Student: A lone phenylalanine sits on one strand of our target, a T9SS type A sorting domain-containing protein from Barnesiella intestinihominis.

The target sequence, possibly one domain of that protein, is: MRIYPTTVSGELFVCGAESPIYICNLAGHIVSIIDTTEEITVVDMSRLVAGVYLVRTGDKVVRLVKL

The starting nanobody is: QVQLVESGGGVVQAGGSLRLSCAASGSLSSNSIMAWYRQAPGNVRRLVAAISASSGFINYEDSVRGRFTISRDNAENTVSLQMNSLKPEDTAIYYCNVQDAAFGNSRATSSWGQGTQVTVSS

In silico complex, binder last:
């Protein structure tokens, strides 16, 4: 699983994810769950508050910064 | 609903070039991603290349990197795939795909074209 960009204001691109994709804040709250069947998924991050988030799919976790 | 129409497929000799084009009808979101997939006989459909609306994100399958170039014209709602140095293993049905951005708790949704045949003879 890869994400781009790792510092995001608008769109996050998630490659090779296992469905579902969880976006979590550092407090451990799930703020978004995206069900996907595609090799590349685009996620709209523009409505999330600025901060650090974790993107989790299967047993993989990647950290990102929302501006 | 978005409708996708592919064109540009055909028969070409190994080492040759083809340019595929895909026109979208209807409204695309400003954060959509467009892609080309291909399916060879007896195989699953696999990603070839993808490009974001801004062209800031471009992704290629390893076997086509350096030979194929994806491009997008947002004014014409068109994605193209320039295929150079074609090999017999590139023979497949090529499909255009568009996916809108997901937000909140949602299912990612996408639209597919009918496919266009590319045949590379040795």
């Amino acid at each position: 699983m890869r994400i781009y960009p790792t510092t995001v204001s608008g769109e996050l691109f998630v490659c090779g994810a296992e469905s579902p994709i969880y976006i979590c804040n550092l407090a451990g709250h799930i703020v978004s769950i995206i069900d996907t069947t595609e090799e590349i998924t685009v996620v709209d991050m523009s409505r999330l508050v600025a901060g650090v988030y974790l993107v989790r799919t299967g047993d993989k976790v990647v950290r990102l910064v929302k501006l | 609903q978005v409708q996708l129409v592919e064109s540009g497929g055909g028969v070409v000799q190994a080492g040759g070039s083809l340019r595929l084009s895909c026109a979208a009808s209807g409204s695309l979101s400003s954060n959509s991603i467009m892609a080309w997939y291909r399916q060879a006989p007896g195989n699953v459909r696999r990603l070839v290349a993808a490009i974001s609306a801004s062209s800031g994100f471009i992704n290629y399958e390893d076997s086509v990197r350096g030979r194929f170039t994806i491009s997008r014209d947002n004014a014409e709602n068109t994605v193209s795939l320039q295929m150079n140095s074609l090999k017999p293993e590139d023979t497949a049905i090529y499909y255009c795909n568009v996916q809108d951005a997901a937000f909140g708790n949602s299912r990612a949704t996408s639209s597919w074209g009918q496919g266009t045949q590319v045949t590379v003879s040795s």

Tutor: Every structure and binding outcome here is computed, and none is an experimental observation. Numbering runs sequentially along each chain, without an antibody scheme. Each candidate edits the best binder so far, called the reference, and is compared with it.

Student: What does Phe57→Leu do in CDR2?

Tutor: The starting nanobody has no reliable placement on the target, so Phe57 has no known partners. The edit is predicted to leave binding about the same. The smaller side chain brings no clearer placement, and the start remains the reference.

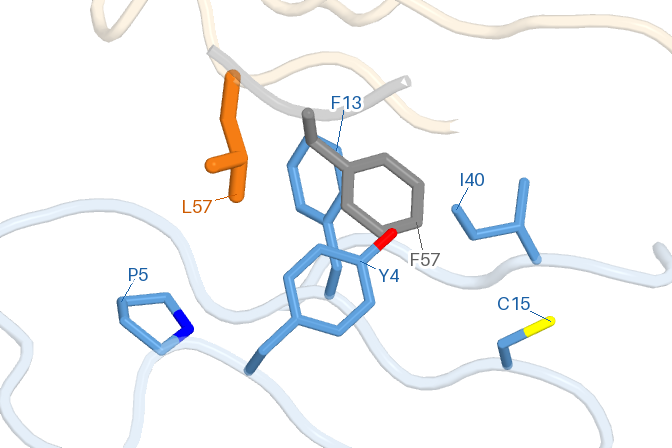
Phe57→Leu, old side chain gray and new orange, with target Tyr4, Phe13 and Ile40 in blue. Only one of the repeated predictions is pictured each time, with dashes for its possible hydrogen bonds; the text follows the consensus of the predictions, so the two can differ.

Student: And Arg107→Lys in CDR3?

Tutor: Arg107's contacts are likewise unknown. No real change in binding is predicted. Lysine keeps the positive charge, and the complex stays unresolved.

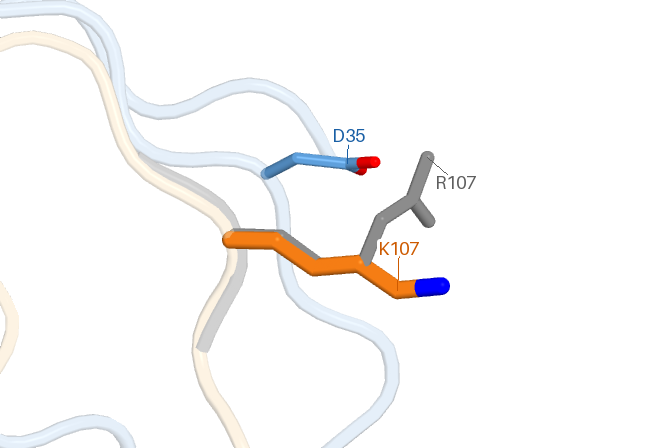
Arg107→Lys with target Asp35.

Student: What about Ala108→Ser with Ser110→Lys?

Tutor: Neither CDR3 residue has an assignable contact. Together the edits are predicted to weaken binding, and they are dropped. There is no dependable structure to explain why.

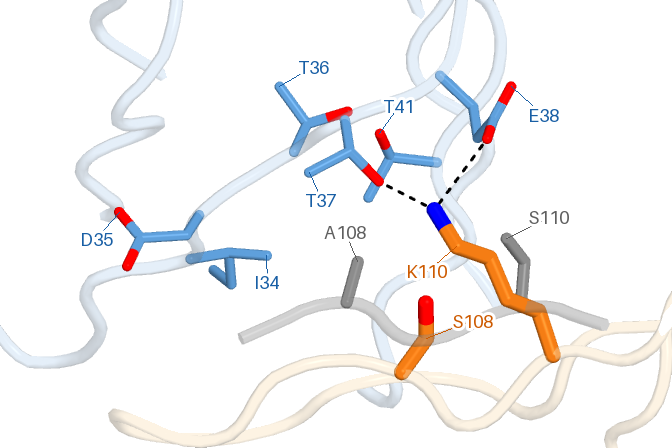
Ala108→Ser and Ser110→Lys with target Asp35, Thr36 and Glu38.

Student: How do Ser55→Gly and Asp100→Glu fare?

Tutor: The old residues, in CDR2 and CDR3, cannot be placed against the target. Predicted binding is about level, so the reference stands. Gly55 finds no consistent partner, and Glu100 only grazes target Val42.

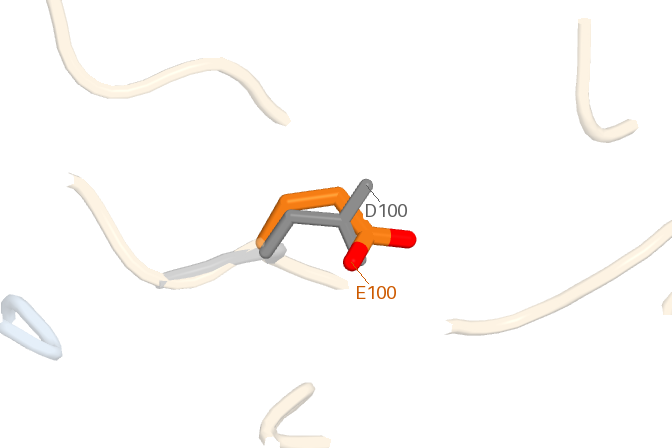
Asp100→Glu, with no target residue near enough to draw.

Student: Suppose Asn31→Tyr, Phe57→Leu and Gln99→Arg come together?

Tutor: That changes one residue per CDR, none with known partners. The combination is predicted to impair binding and is set aside. Its placement is too uncertain to suggest a cause.

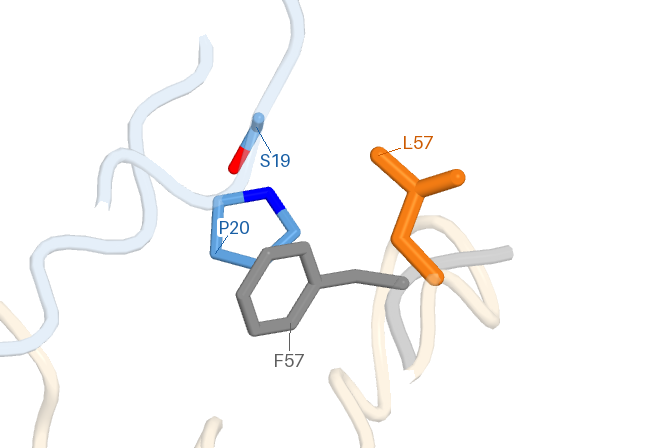
Phe57→Leu, the old binder overlaid on the new pose, with target Ser19 and Pro20.

Student: What happens with Gly104→Gln?

Tutor: This CDR3 glycine has no established contacts either. Binding is predicted to stay much as it is, and the added polar side chain leaves the nanobody's position unsettled.

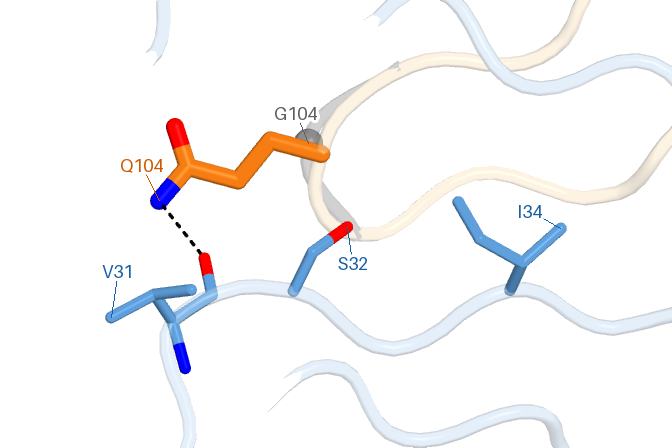
Gly104→Gln with target Val31, Ser32 and Ile34.

Student: And Phe103→Arg with Arg107→Phe?

Tutor: What these CDR3 residues touch is unknown. Swapping ring and charge is predicted to weaken binding, so we keep the start. No trustworthy contacts emerge to account for it.

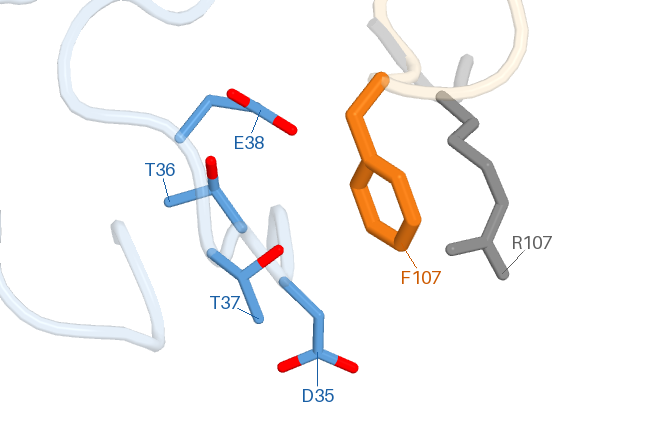
Arg107→Phe, the old binder overlaid on the new pose, with target Asp35 through Glu38.

Student: What about Phe103→Pro, Gly104→Leu and Asn105→Trp?

Tutor: These CDR3 neighbours begin without defined partners. The candidate is predicted to strengthen binding greatly and becomes the reference. Now there is a credible interface. Leu104 rests against target Ser32 and Leu48, while Pro103 brushes target Ile34 and Asp44. Trp105 lies along target Val31, Ser32 and Ile33 and hydrogen-bonds to that valine's backbone; its own backbone bonds to the serine and to the isoleucine's backbone.

Plausibly the leucine and tryptophan cover a nonpolar patch while proline stiffens the loop, but the credit cannot be divided.

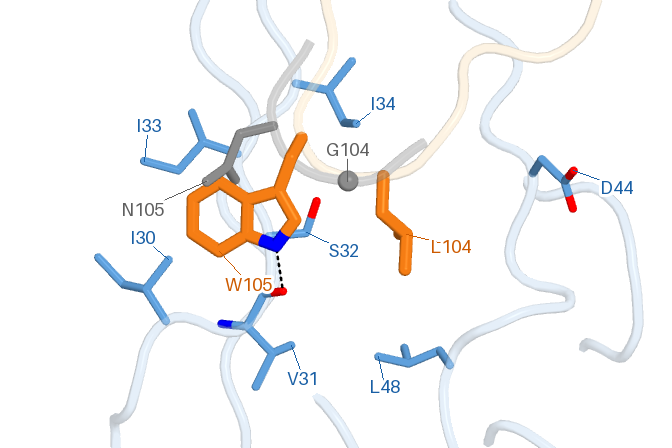
Gly104→Leu and Asn105→Trp with target Val31, Ser32, Ile33 and Leu48.

Student: From there, what do Ser52→Arg, Asp100→Glu and Ser106→Gln do?

Tutor: Ser52 in CDR2 meets target Phe13, the lone phenylalanine. In CDR3, Asp100 grazes target Val42, and Ser106 pairs backbones with target Ile33 and Asp35. These edits are predicted to impair binding severely, and the defined pose disappears. Longer side chains may crowd either serine's position, though no edit is isolated.

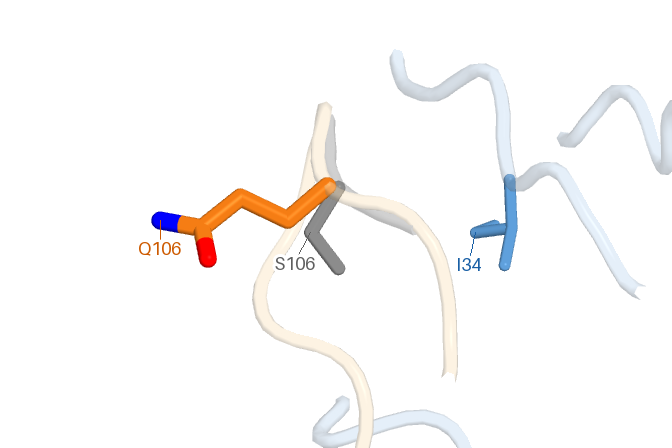
Ser106→Gln with target Ile34.

Student: And Ser106→Trp with Arg107→Asn?

Tutor: Ser106 makes those backbone hydrogen bonds, and Arg107 leans on target Asp35. The pair is predicted to weaken binding sharply, leaving no reliable placement. Tryptophan's bulk could disrupt the pairing, or losing a positive charge beside aspartate could matter.

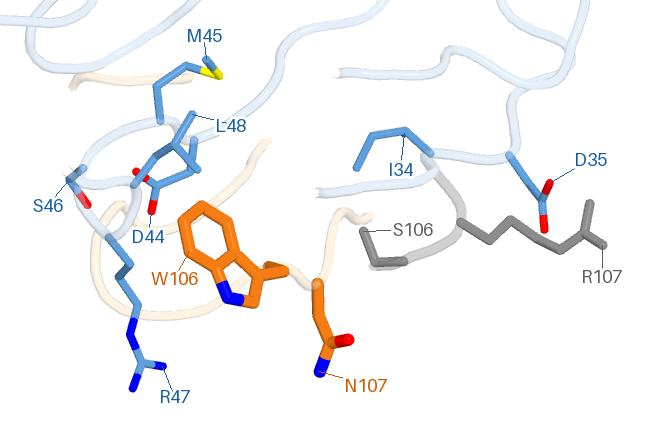
Ser106→Trp and Arg107→Asn, overlaid on the earlier pose, with target Ile34, Asp35 and Arg47.

Student: How about Gly56→Thr, Ala102→Trp and Ser106→Asn?

Tutor: Gly56 in CDR2 just reaches target Tyr4. In CDR3, Ala102 hydrogen-bonds, backbone to backbone, with target Val42 and Asp44, as Ser106 does with target Ile33 and Asp35. The candidate is predicted to impair binding greatly. Its pose is unresolved, perhaps because larger residues disturb both pairings.

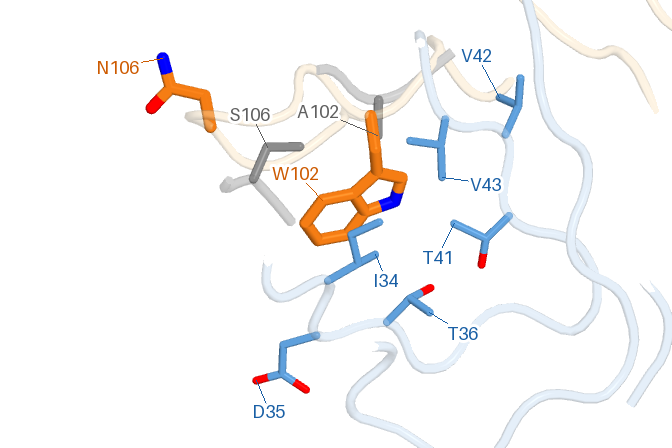
Ala102→Trp and Ser106→Asn with target Ile34, Asp35 and Val42.

Student: What follows from Ala102→Ser and Leu104→Arg?

Tutor: Ala102 supplies that backbone pairing, and Leu104 touches target Ser32 and Leu48. Changing both is predicted to weaken binding by a wide margin, with no convincing complex left. Burying a charge beside the target's leucine is a likely cost, although Ser102 may contribute.

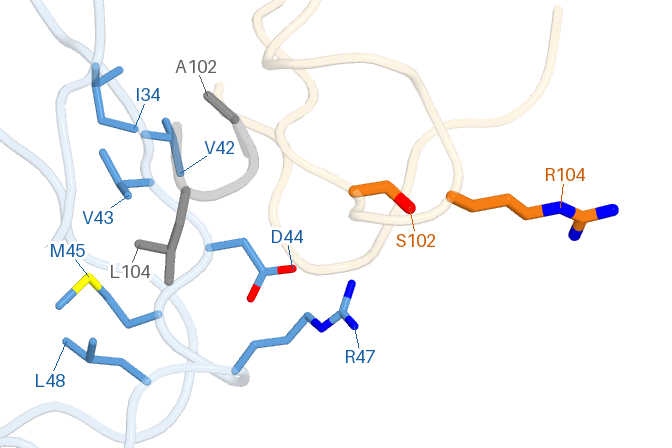
Ala102→Ser and Leu104→Arg, overlaid on the earlier pose, with target Val42, Asp44 and Leu48.

Student: And Phe57→Tyr, Asn97→Leu and Leu104→Phe?

Tutor: In the reference, Phe57 nestles among target Tyr4, Phe13, Cys15 and Ile40. Asn97 in CDR3 skims target Glu38, and Leu104 meets target Ser32 and Leu48. This set is predicted to impair binding heavily.

Tyr57 loses the cysteine contact, Leu97 presses on target Glu38, and Phe104 additionally reaches target Ile23, Val43 and Met45. Binder Arg107 gains a salt bridge to target Asp35, and binder Trp112 meets target Glu38. However, binder Ala108 loses its backbone bond to target Asp35 and its contact with target Thr36, and binder Ser110 loses its hydrogen bond to target Glu38. The extra bulk may displace CDR3, costing more than the new packing returns.

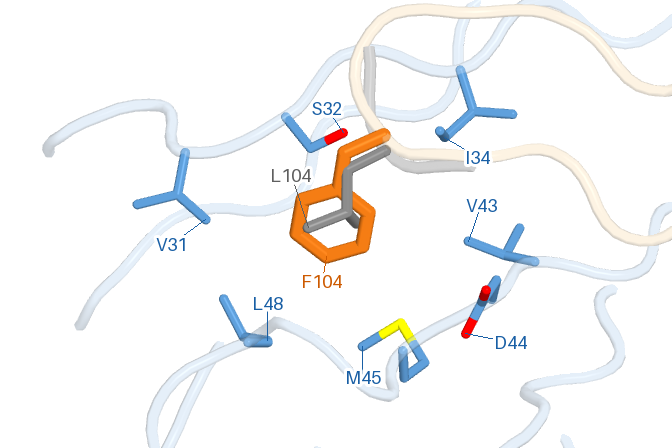
Leu104→Phe with target Ser32, Val43, Met45 and Leu48.

Student: What of Leu104→Met with Ser106→Glu?

Tutor: Leu104 still contacts target Ser32 and Leu48, and Ser106 the target backbone at Ile33 and Asp35. The edits are predicted to weaken binding greatly, so the reference stays. New contacts cannot be assigned. Glutamate might be repelled by target Asp35, and flexible methionine might fit less snugly.

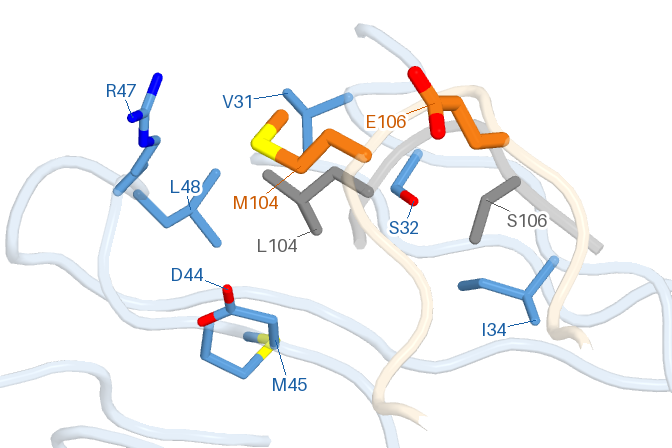
Leu104→Met and Ser106→Glu with target Ser32, Ile34 and Leu48.

Student: What does Asn31→Tyr do alone?

Tutor: Asn31 in CDR1 lies against target Glu11. The edit is predicted to improve binding and joins the reference. Tyr31 itself keeps no stable contact, but binder Ser32 now hydrogen-bonds to target Glu11 and touches target Val42, while binder Ala101 also reaches that glutamate. The benefit seems indirect, perhaps from CDR1 settling differently.

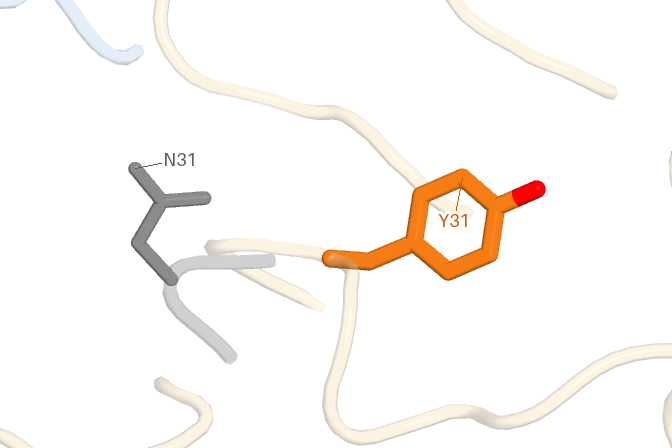
Asn31→Tyr, the old binder overlaid on the new pose, with no target residue near enough to draw.

Student: And Gly56→Trp?

Tutor: Gly56 has no lasting contact in this reference. Binding is predicted to remain about the same, so the edit is not kept. Trp56 covers target Tyr4, Pro5 and Phe13, and binder Asn59 and Gln99 gain packing against target Ile40 and Val42, respectively. Losses may offset this: binder Asn59 gives up a hydrogen bond to target Arg2, and target Glu38 loses packing from binder Ser110 and a hydrogen bond from binder Trp112.

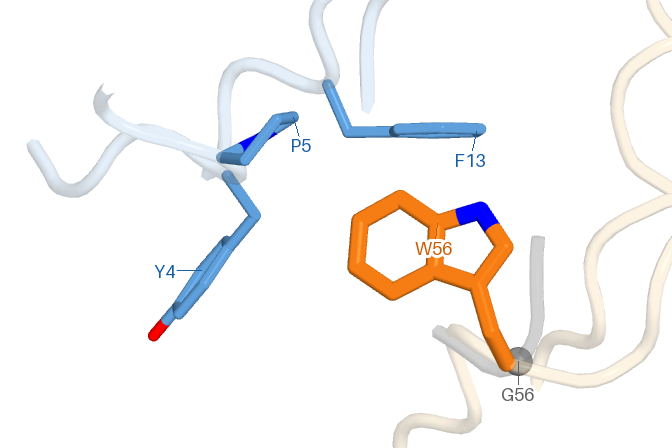
Gly56→Trp with target Tyr4, Pro5 and Phe13.

Student: How do Ser55→Asp, Ala102→Pro and Pro103→Thr fare?

Tutor: Ser55 lightly brushes target Tyr4 and Phe13, Ala102 pairs backbones with target Val42 and Asp44, and Pro103 skims target Ile34 and Asp44. The candidate is predicted to impair binding severely and is dropped. No dependable pose remains. Proline lacks a backbone amide hydrogen, so Pro102 probably breaks the pairing, though the other edits may share the blame.

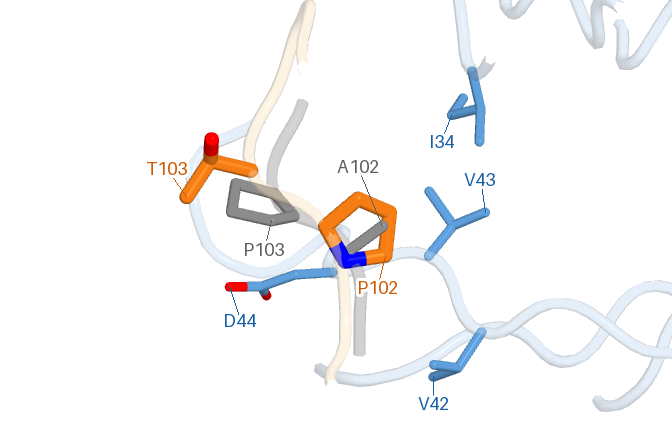
Ala102→Pro and Pro103→Thr with target Ile34, Val42, Val43 and Asp44.

Student: What about Ile33→Leu together with Gly56→Trp?

Tutor: Binder Ile33, in CDR1, sits on target Phe13, Ile40 and Val42, while Gly56 has no regular partner. This pair is predicted to strengthen binding, and both edits are kept. Leu33 touches the same residues, and Trp56 again covers target Tyr4, Pro5 and Phe13. The other gains and losses seen with Gly56→Trp alone recur, plus a new salt bridge from binder Arg107 to target Asp35.

Since Trp56 alone changes predicted binding little, leucine appears to make the difference, perhaps because its branching fits this nonpolar surface better. Whether it helps without Trp56 is unknown.

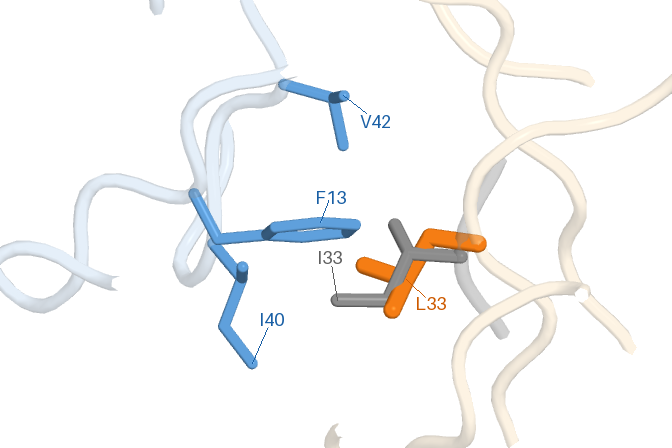
Ile33→Leu with target Phe13, Ile40 and Val42.

Student: Which design is best overall?

Tutor: That last candidate, which is predicted to bind far better than the start. It carries Asn31→Tyr, Ile33→Leu, Gly56→Trp, Phe103→Pro, Gly104→Leu and Asn105→Trp.

Its sequence is: QVQLVESGGGVVQAGGSLRLSCAASGSLSSYSLMAWYRQAPGNVRRLVAAISASSWFINYEDSVRGRFTISRDNAENTVSLQMNSLKPEDTAIYYCNVQDAAPLWSRATSSWGQGTQVTVSS

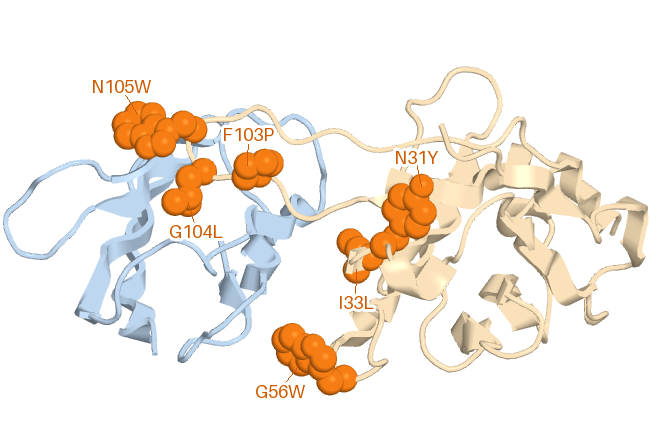
The final complex, target pale blue and binder pale orange, with side chains that differ from the start as orange spheres.

Student: So what does this target want from a binder?

Tutor: The predictions favor a CDR3 that pairs with the target's backbone: binder Ala102 with target Val42 and Asp44, and binder Ser106 and Ala108 along target Ile33 to Asp35. Small side chains seem to suit those positions. Within that loop, Pro103, Leu104 and Trp105 are favored as a set, with leucine against target Leu48 and tryptophan along target Ile30 to Ile33.

Around target Phe13, the preferred cover is nonpolar, from binder Leu33 and the rings of binder Trp56 and Phe57. The target's acidic residues take polar or positive partners: binder Ser32 for Glu11, binder Arg107 for Asp35 and binder Ser110 for Glu38.

The predictions argue against replacing Ala102, enlarging Ser106, or exchanging Leu104 for arginine, phenylalanine or methionine. Each of those edits comes with others, however, so its individual cost remains an inference.